Student: The target is a Sel1 repeat family protein from Halieaceae, possibly just one domain of it: MKITTELSQGIRAFNKRHYEEAFRLLEPLAEAGELRAQLILARLYYAGNGVEKSDSRYHYWLQKSADSGDKSSRARVKKLHRQGKLS

The starting binder is a nanobody: EVQLQASGGGLVQAGGSLRLSCAASGSISNIVYMAWYRQSPGKERELVAKSGTNNIYYADSVKGRFTISNDAAKNTVDLQMNSLKPEDTAVYYCNAKVVRTVGGIPRVYDVWGQGTQVTVSS

Backbone model:
Amino acid sequence: MKITTELSQGIRAFNKRHYEEAFRLLEPLAEAGELRAQLILARLYYAGNGVEKSDSRYHYWLQKSADSGDKSSRARVKKLHRQGKLS
Amino acid sequence: EVQLQASGGGLVQAGGSLRLSCAASGSISNIVYMAWYRQSPGKERELVAKSGTNNIYYADSVKGRFTISNDAAKNTVDLQMNSLKPEDTAVYYCNAKVVRTVGGIPRVYDVWGQGTQVTVSS
Repeated sequence: MKITTELSQGIRAFNKRHYEEAFRLLEPLAEAGELRAQLILARLYYAGNGVEKSDSRYHYWLQKSADSGDKSSRARVKKLHRQGKLS
Repeated sequence: EVQLQASGGGLVQAGGSLRLSCAASGSISNIVYMAWYRQSPGKERELVAKSGTNNIYYADSVKGRFTISNDAAKNTVDLQMNSLKPEDTAVYYCNAKVVRTVGGIPRVYDVWGQGTQVTVSS
């Protein structure tokens, strides 16, 4: 399955550090369940890039990424649960 | 406009196998990902498996028994269902998430195929 133009444009914006643009392009795709968009949104909230930094939204998108099949995200969510950082 | 055609359902004994197929046509370059859902009587439709560009998700209830696969040349997404249980009895639906950009704003919407009945006898 080939990458959509919209996803490609959002990833490119993120790589160029155009974070507000990356968020605008990727948020609808992340809401729809696109994994790469979800991972990028998690990074944006973790660092406060293009959005206000938010641990709760970082955890939200990390969980969504785990639910979309990302093994790294699943492992990190488990670690955060053990540490009591997720409710 | 994306159209989905699902096929491959039927009746099978517990422990048996079935393969569902979903063929996509139309504006297929706008497909973000494809998925299989199922719905049992009296229950909400649930995600079974989802296949994106380089990622696959399975519901816990089907892991190790079901395999989703994607054939880009045929624009199909198949669900191989092994070790079937009576609890897998449901109408199975193929789904695609499709993106359309209007005025520079991406919008994502669902396209659904017709349901196909899978019945697993005990």

Where do they meet?

Tutor: On a patch of target helices and loops, including the N-terminus, E6, L29, A32 to L35, and S68. Numbering runs straight along each chain, with no antibody scheme. All structures and binding outcomes here are computed estimates, and none has been measured.

Student: Is the interaction likely to be reinforced by the binder swap T101I?

Tutor: No, likely undermined. T101 in CDR3 hydrogen-bonds to target E6, which isoleucine's side chain cannot do. The mutant has no reliable pose, so that explanation is an inference.

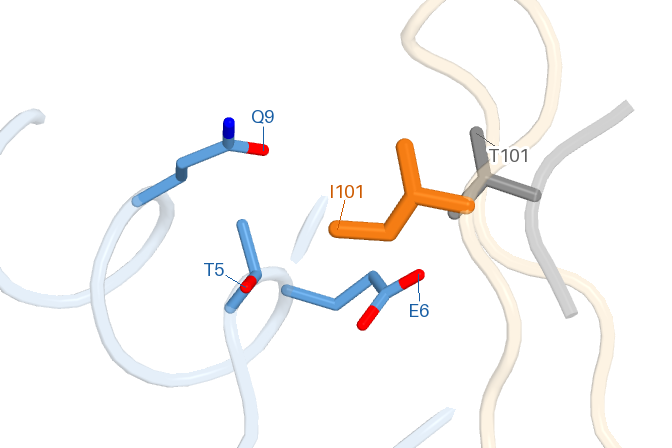
T101I overlaid on the earlier pose, with the old side chain gray, the new one orange, and target T5, E6 and Q9 blue. Dashes in these pictures mark polar contacts in a single prediction; the text counts only contacts that most of the models share.

Student: Does K50N tend to improve or spoil binding?

Tutor: It is predicted to spoil it badly. K50 in CDR2 hydrogen-bonds to target S68 and the backbone of G33. Asparagine may be too short to reach them, though the mutant's placement is uncertain.

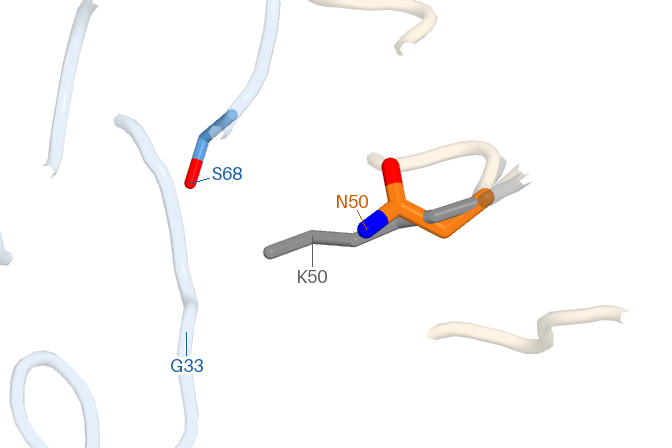
K50N overlaid on the earlier pose, near target G33 and S68.

Student: True or false: V32Y+I56L+K97M would favor binding.

Tutor: False; it is expected to disfavor it. V32 in CDR1 rests against target E34, while I56 in CDR2 grazes S68 and G69, and K97 in CDR3 grazes A32. With three swaps and no dependable pose, I cannot assign blame.

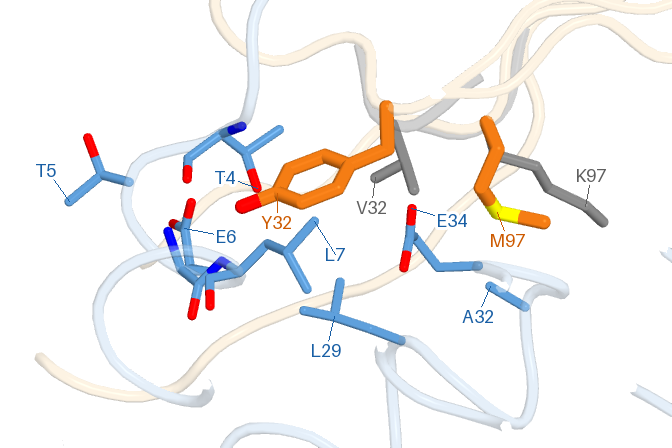
V32Y and K97M overlaid on the earlier pose, near target L7, L29, A32 and E34.

Student: Is binding preserved, improved or reduced following K50Y?

Tutor: Reduced, in the prediction, and the pose is unresolved. Tyrosine has length but, like asparagine, lacks lysine's flexible, charged tip, which probably suits the oxygens of target G33 and S68.

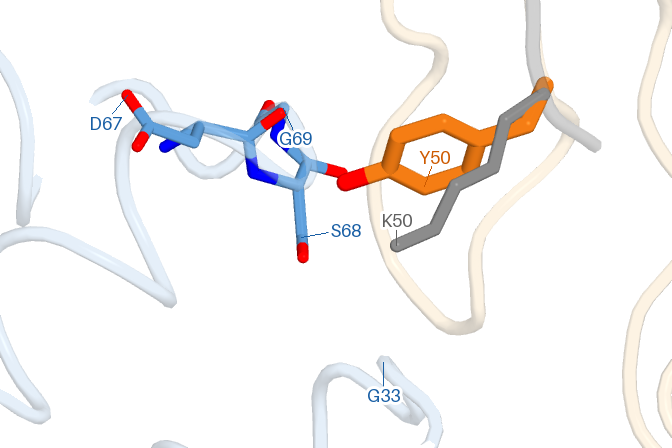
K50Y overlaid on the earlier pose, near target G33, D67 and S68.

Student: After T53Y, does binding go down?

Tutor: No, predicted binding rises sharply. T53 in CDR2 only skims target M1, K2, I3 and R36. Tyrosine packs against I3 and L7, plausibly covering hydrophobic surface beyond threonine's reach. This mutant becomes the current lead.

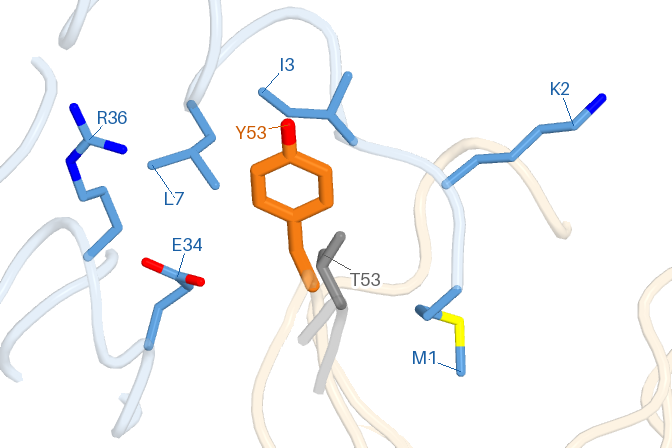
T53Y near target I3, L7 and R36.

Student: Is Y33M+G104Y+V108K likely to reinforce the interaction?

Tutor: No, likely much undermined, with no trustworthy pose. Y33 in CDR1 hydrogen-bonds to the backbone of target A32 and lies against G33. In CDR3, G104 has no steady partner, and V108 touches L29 and A32. Losing the hydroxyl or putting charge on that nonpolar patch could each hurt.

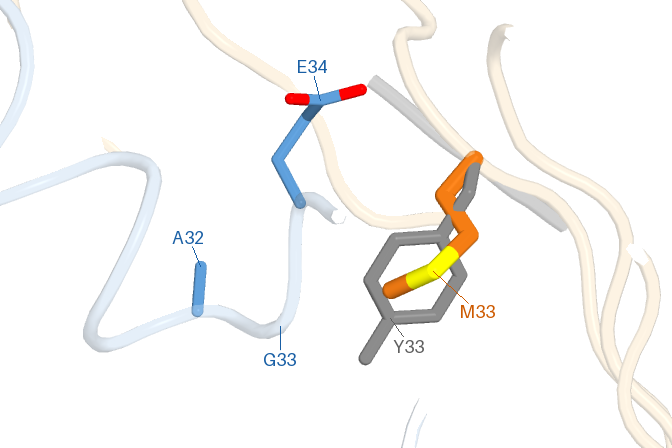
Y33M overlaid on the earlier pose, near target A32, G33 and E34.

Student: Does Y53S improve or spoil binding?

Tutor: It is predicted to spoil it considerably. Serine keeps target I3 and gains a hydrogen bond to R36, but loses L7. With threonine also faring worse, a large ring seems more valuable here than a small polar group.

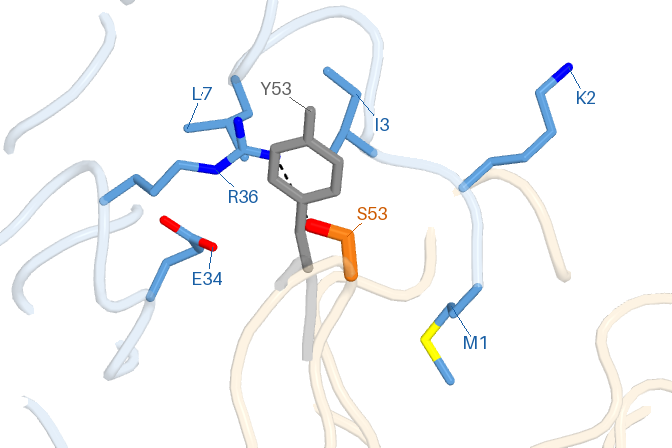
Y53S near target I3, L7 and R36.

Student: True or false: G52I+Y57A+P106G would favor binding over the current lead.

Tutor: False; modelled binding falls steeply, and no pose is convincing. In CDR2, G52 brushes target M1, and Y57 covers S68 and G69. P106 in CDR3 sits on E6, L25 and P28. Crowding, lost packing or a floppier loop might be responsible.

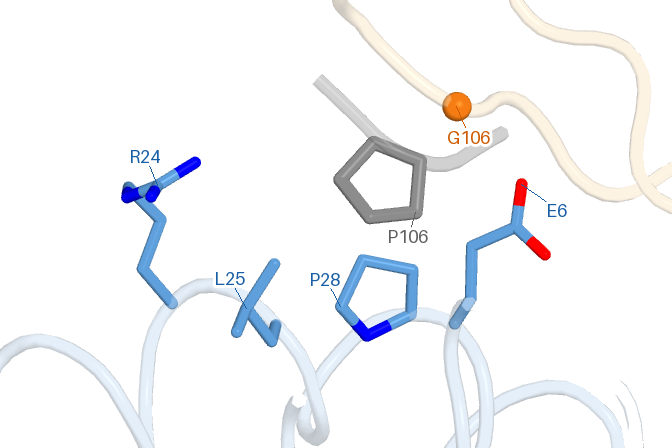
P106G overlaid on the earlier pose, near target E6, L25 and P28.

Student: Does K97S preserve, improve or reduce binding?

Tutor: The prediction is a large reduction, without a settled pose. K97 hardly reaches target A32, so its contacts don't explain this. It may help hold CDR3 in shape.

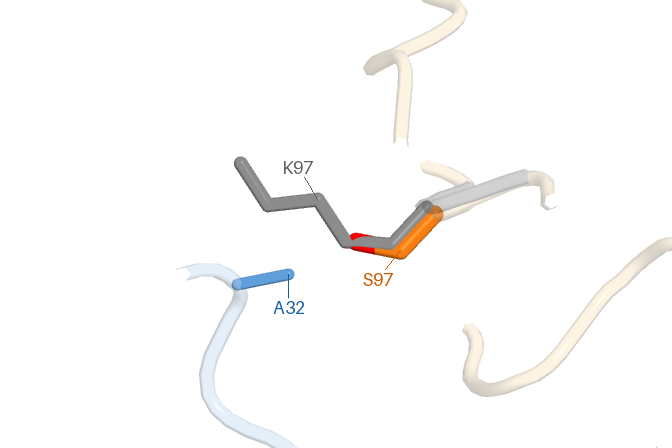
K97S overlaid on the earlier pose, near target A32.

Student: Does binding drop after Y33H+N55S+V108L?

Tutor: Yes, predicted binding drops a long way. Besides altering Y33 and V108, both against target A32, this shortens N55 in CDR2, which touches L35 and hydrogen-bonds to the S68 backbone. The mutant cannot be placed reliably, and no swap is isolated.

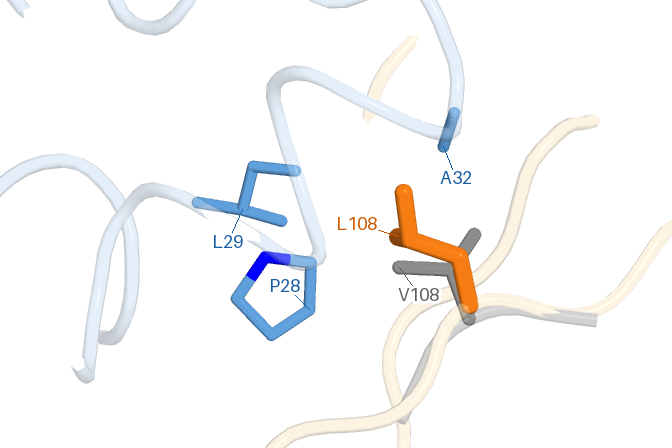
V108L overlaid on the earlier pose, near target P28, L29 and A32.

Student: Is S29N likely to strengthen the interaction?

Tutor: Yes, likely strengthened, and it becomes the current lead, keeping Y53. Serine at this CDR1 position grazes target T4, and asparagine grazes K2 as well. Such faint contacts hardly explain the gain.

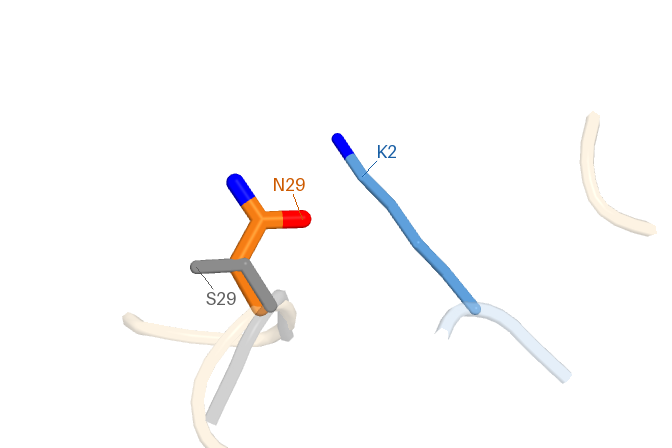
S29N near target K2.

Student: Does P106V tend to help or harm binding?

Tutor: It is predicted to harm it. Valine keeps target E6 and P28 but loses L25, and binder N55 loses its hydrogen bond to the S68 backbone. Proline may fit this version of the loop more closely.

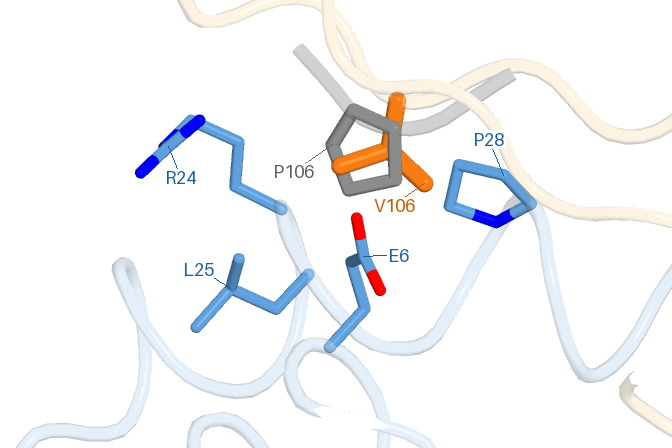
P106V near target E6, L25 and P28.

Student: True or false: S51A would favor binding.

Tutor: False; it is expected to disfavor it. Serine and alanine at this CDR2 position both just brush target M1, so the contacts offer no reason.

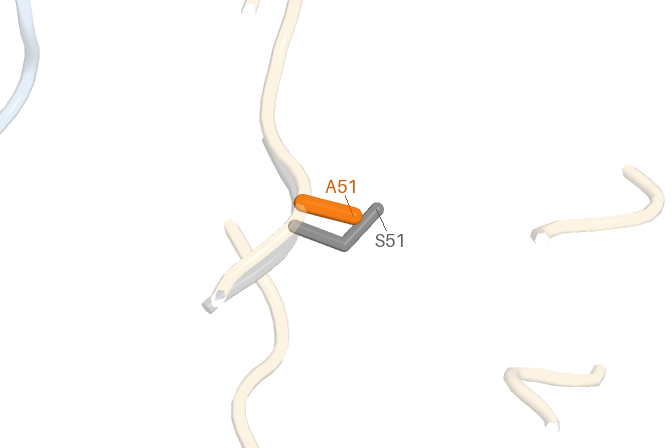
S51A, with no target residue close enough to be drawn.

Student: Is binding preserved, improved or reduced with S51H?

Tutor: Reduced, by prediction. Histidine also only brushes target M1, and binder N55's bond to the S68 backbone disappears. Since smaller and larger replacements both lose, serine may support the loop's shape.

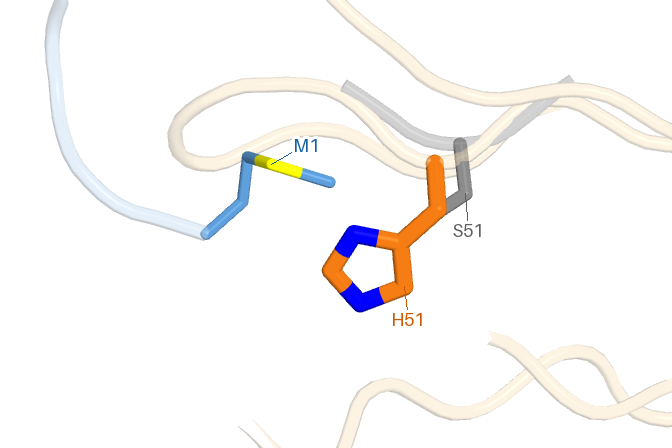
S51H near target M1.

Student: After Y57T, does binding go down?

Tutor: Yes, computed binding declines. Tyrosine lies against target D67 and S68. Threonine keeps S68 and hydrogen-bonds to its backbone, but D67 is lost, as is binder N55's bond to that backbone. The ring's broader coverage seems preferable.

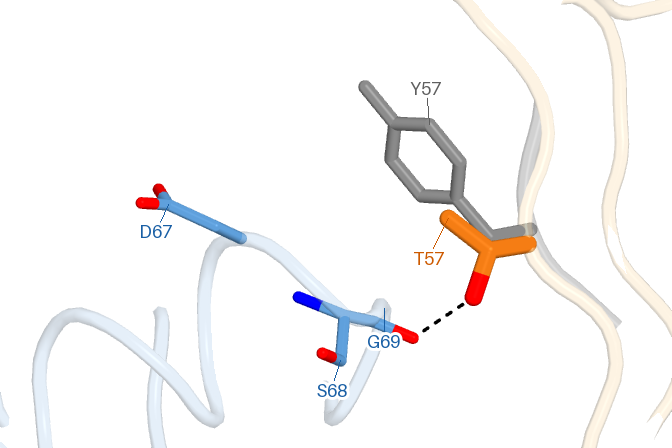
Y57T near target D67, S68 and G69.

Student: Is the interaction likely to be reinforced by Y33Q+Y57W+T101I?

Tutor: No, likely weakened greatly, with no credible pose. The swaps disturb contacts with target A32 and G33, D67 and S68, and E6. T101I is unfavorable alone in the starting binder, but the others may contribute.

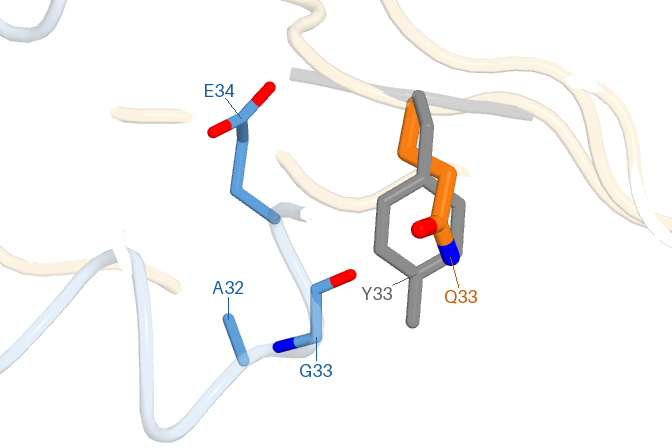
Y33Q overlaid on the earlier pose, near target A32, G33 and E34.

Student: Does V32L+N54Y+P106V improve or spoil binding?

Tutor: It is predicted to improve it, and all three swaps enter the current lead. L32 keeps target E34 and adds T4, L7 and L29. In CDR2, N54 has no steady partner, whereas Y54 packs against I3, L7, I11 and R36. V106 again gives up L25.

Elsewhere in the binder, Y53 trades target L7 for K2, Y57 loses D67, and V99 loses T4. Since P106V alone is unfavorable, the new hydrophobic packing probably supplies the gain.

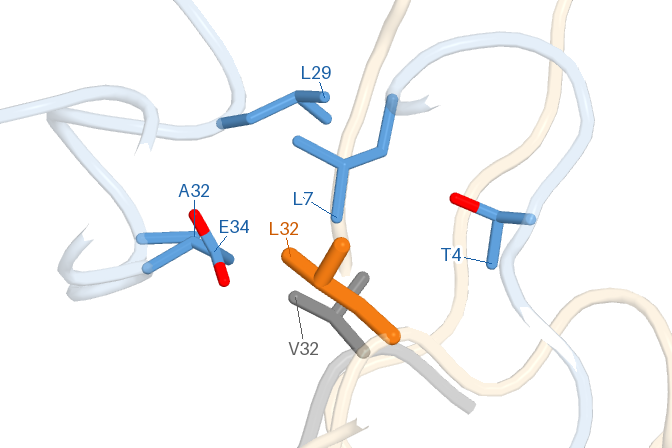
V32L near target T4, L7, L29 and E34.

Student: True or false: relative to the current lead, Y54A would favor binding.

Tutor: False; predicted binding is far weaker. Alanine holds none of tyrosine's contacts with target I3, L7, I11 and R36. The pose shifts, pulling binder Y53 off K2 and Y57 off S68. This single swap suggests that Y54 anchors the arrangement.

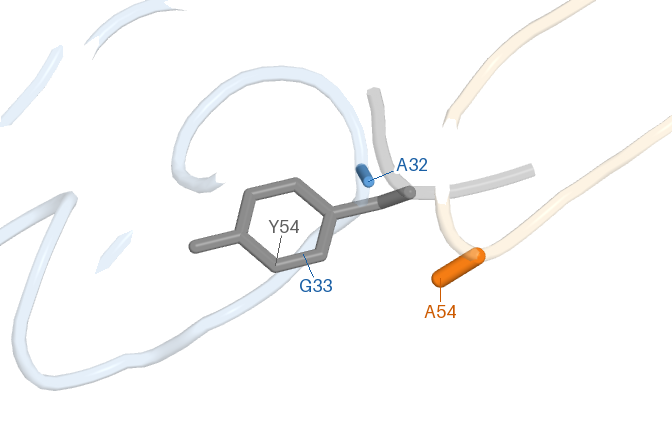
Y54A, with the old binder overlaid on the new pose, near target A32 and G33.

Student: Is binding preserved, improved or reduced following L32M?

Tutor: Reduced, in the model. Methionine keeps target L29 and E34 and adds A32, but loses T4 and L7. Branched leucine seems to fill this spot better.

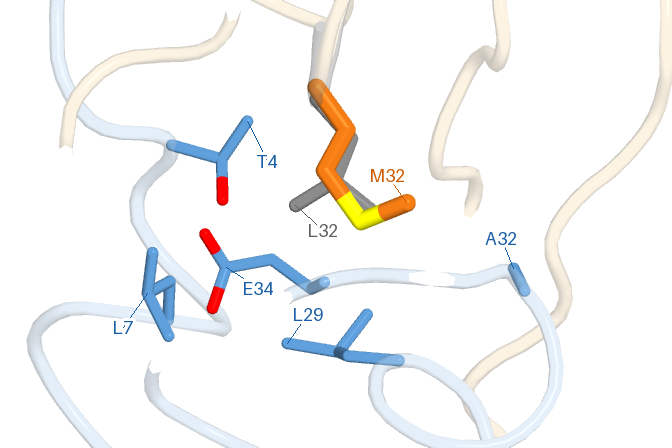
L32M near target T4, L7, L29, A32 and E34.

Student: Which design comes out best overall?

Tutor: The one carrying S29N+V32L+T53Y+N54Y+P106V: EVQLQASGGGLVQAGGSLRLSCAASGSINNILYMAWYRQSPGKERELVAKSGYYNIYYADSVKGRFTISNDAAKNTVDLQMNSLKPEDTAVYYCNAKVVRTVGGIVRVYDVWGQGTQVTVSS

Its modelled interface is confident, and its predicted binding is far better than the starting binder's.

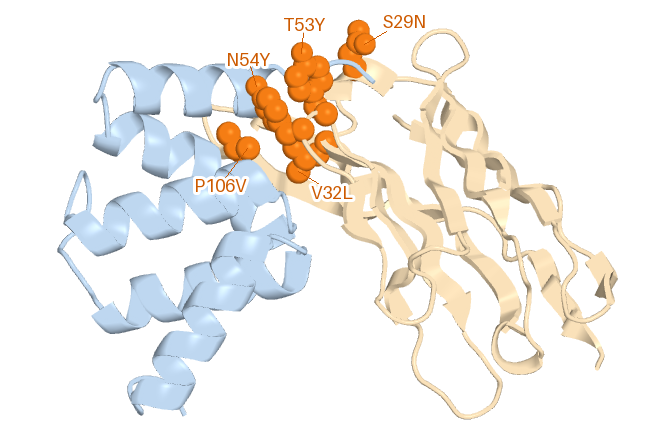
The final complex, with the target pale blue, the binder pale orange, and side chains that differ from the start as orange spheres.

Student: So what does this target want from a binder?

Tutor: The predictions favor hydrophobic coverage of target I3, L7, I11 and L29, using tyrosines at binder positions 53 and 54 and leucine at 32. Around that core, they favor binder K50 donating a hydrogen bond to target G33's backbone, T101 bonding to E6, and Y57 covering S68. Binder Y33, bonded to target A32's backbone, and nonpolar V108 look worth keeping, though they change only in combinations. Binder N29, S51 and K97 are favored for reasons the contacts leave unclear.

The predictions argue against small residues at binder positions 53, 54 and 57, methionine at 32, P106V on its own, and removing the polar groups of K50 or T101. A new hydrogen bond does not appear to repay lost aromatic packing here.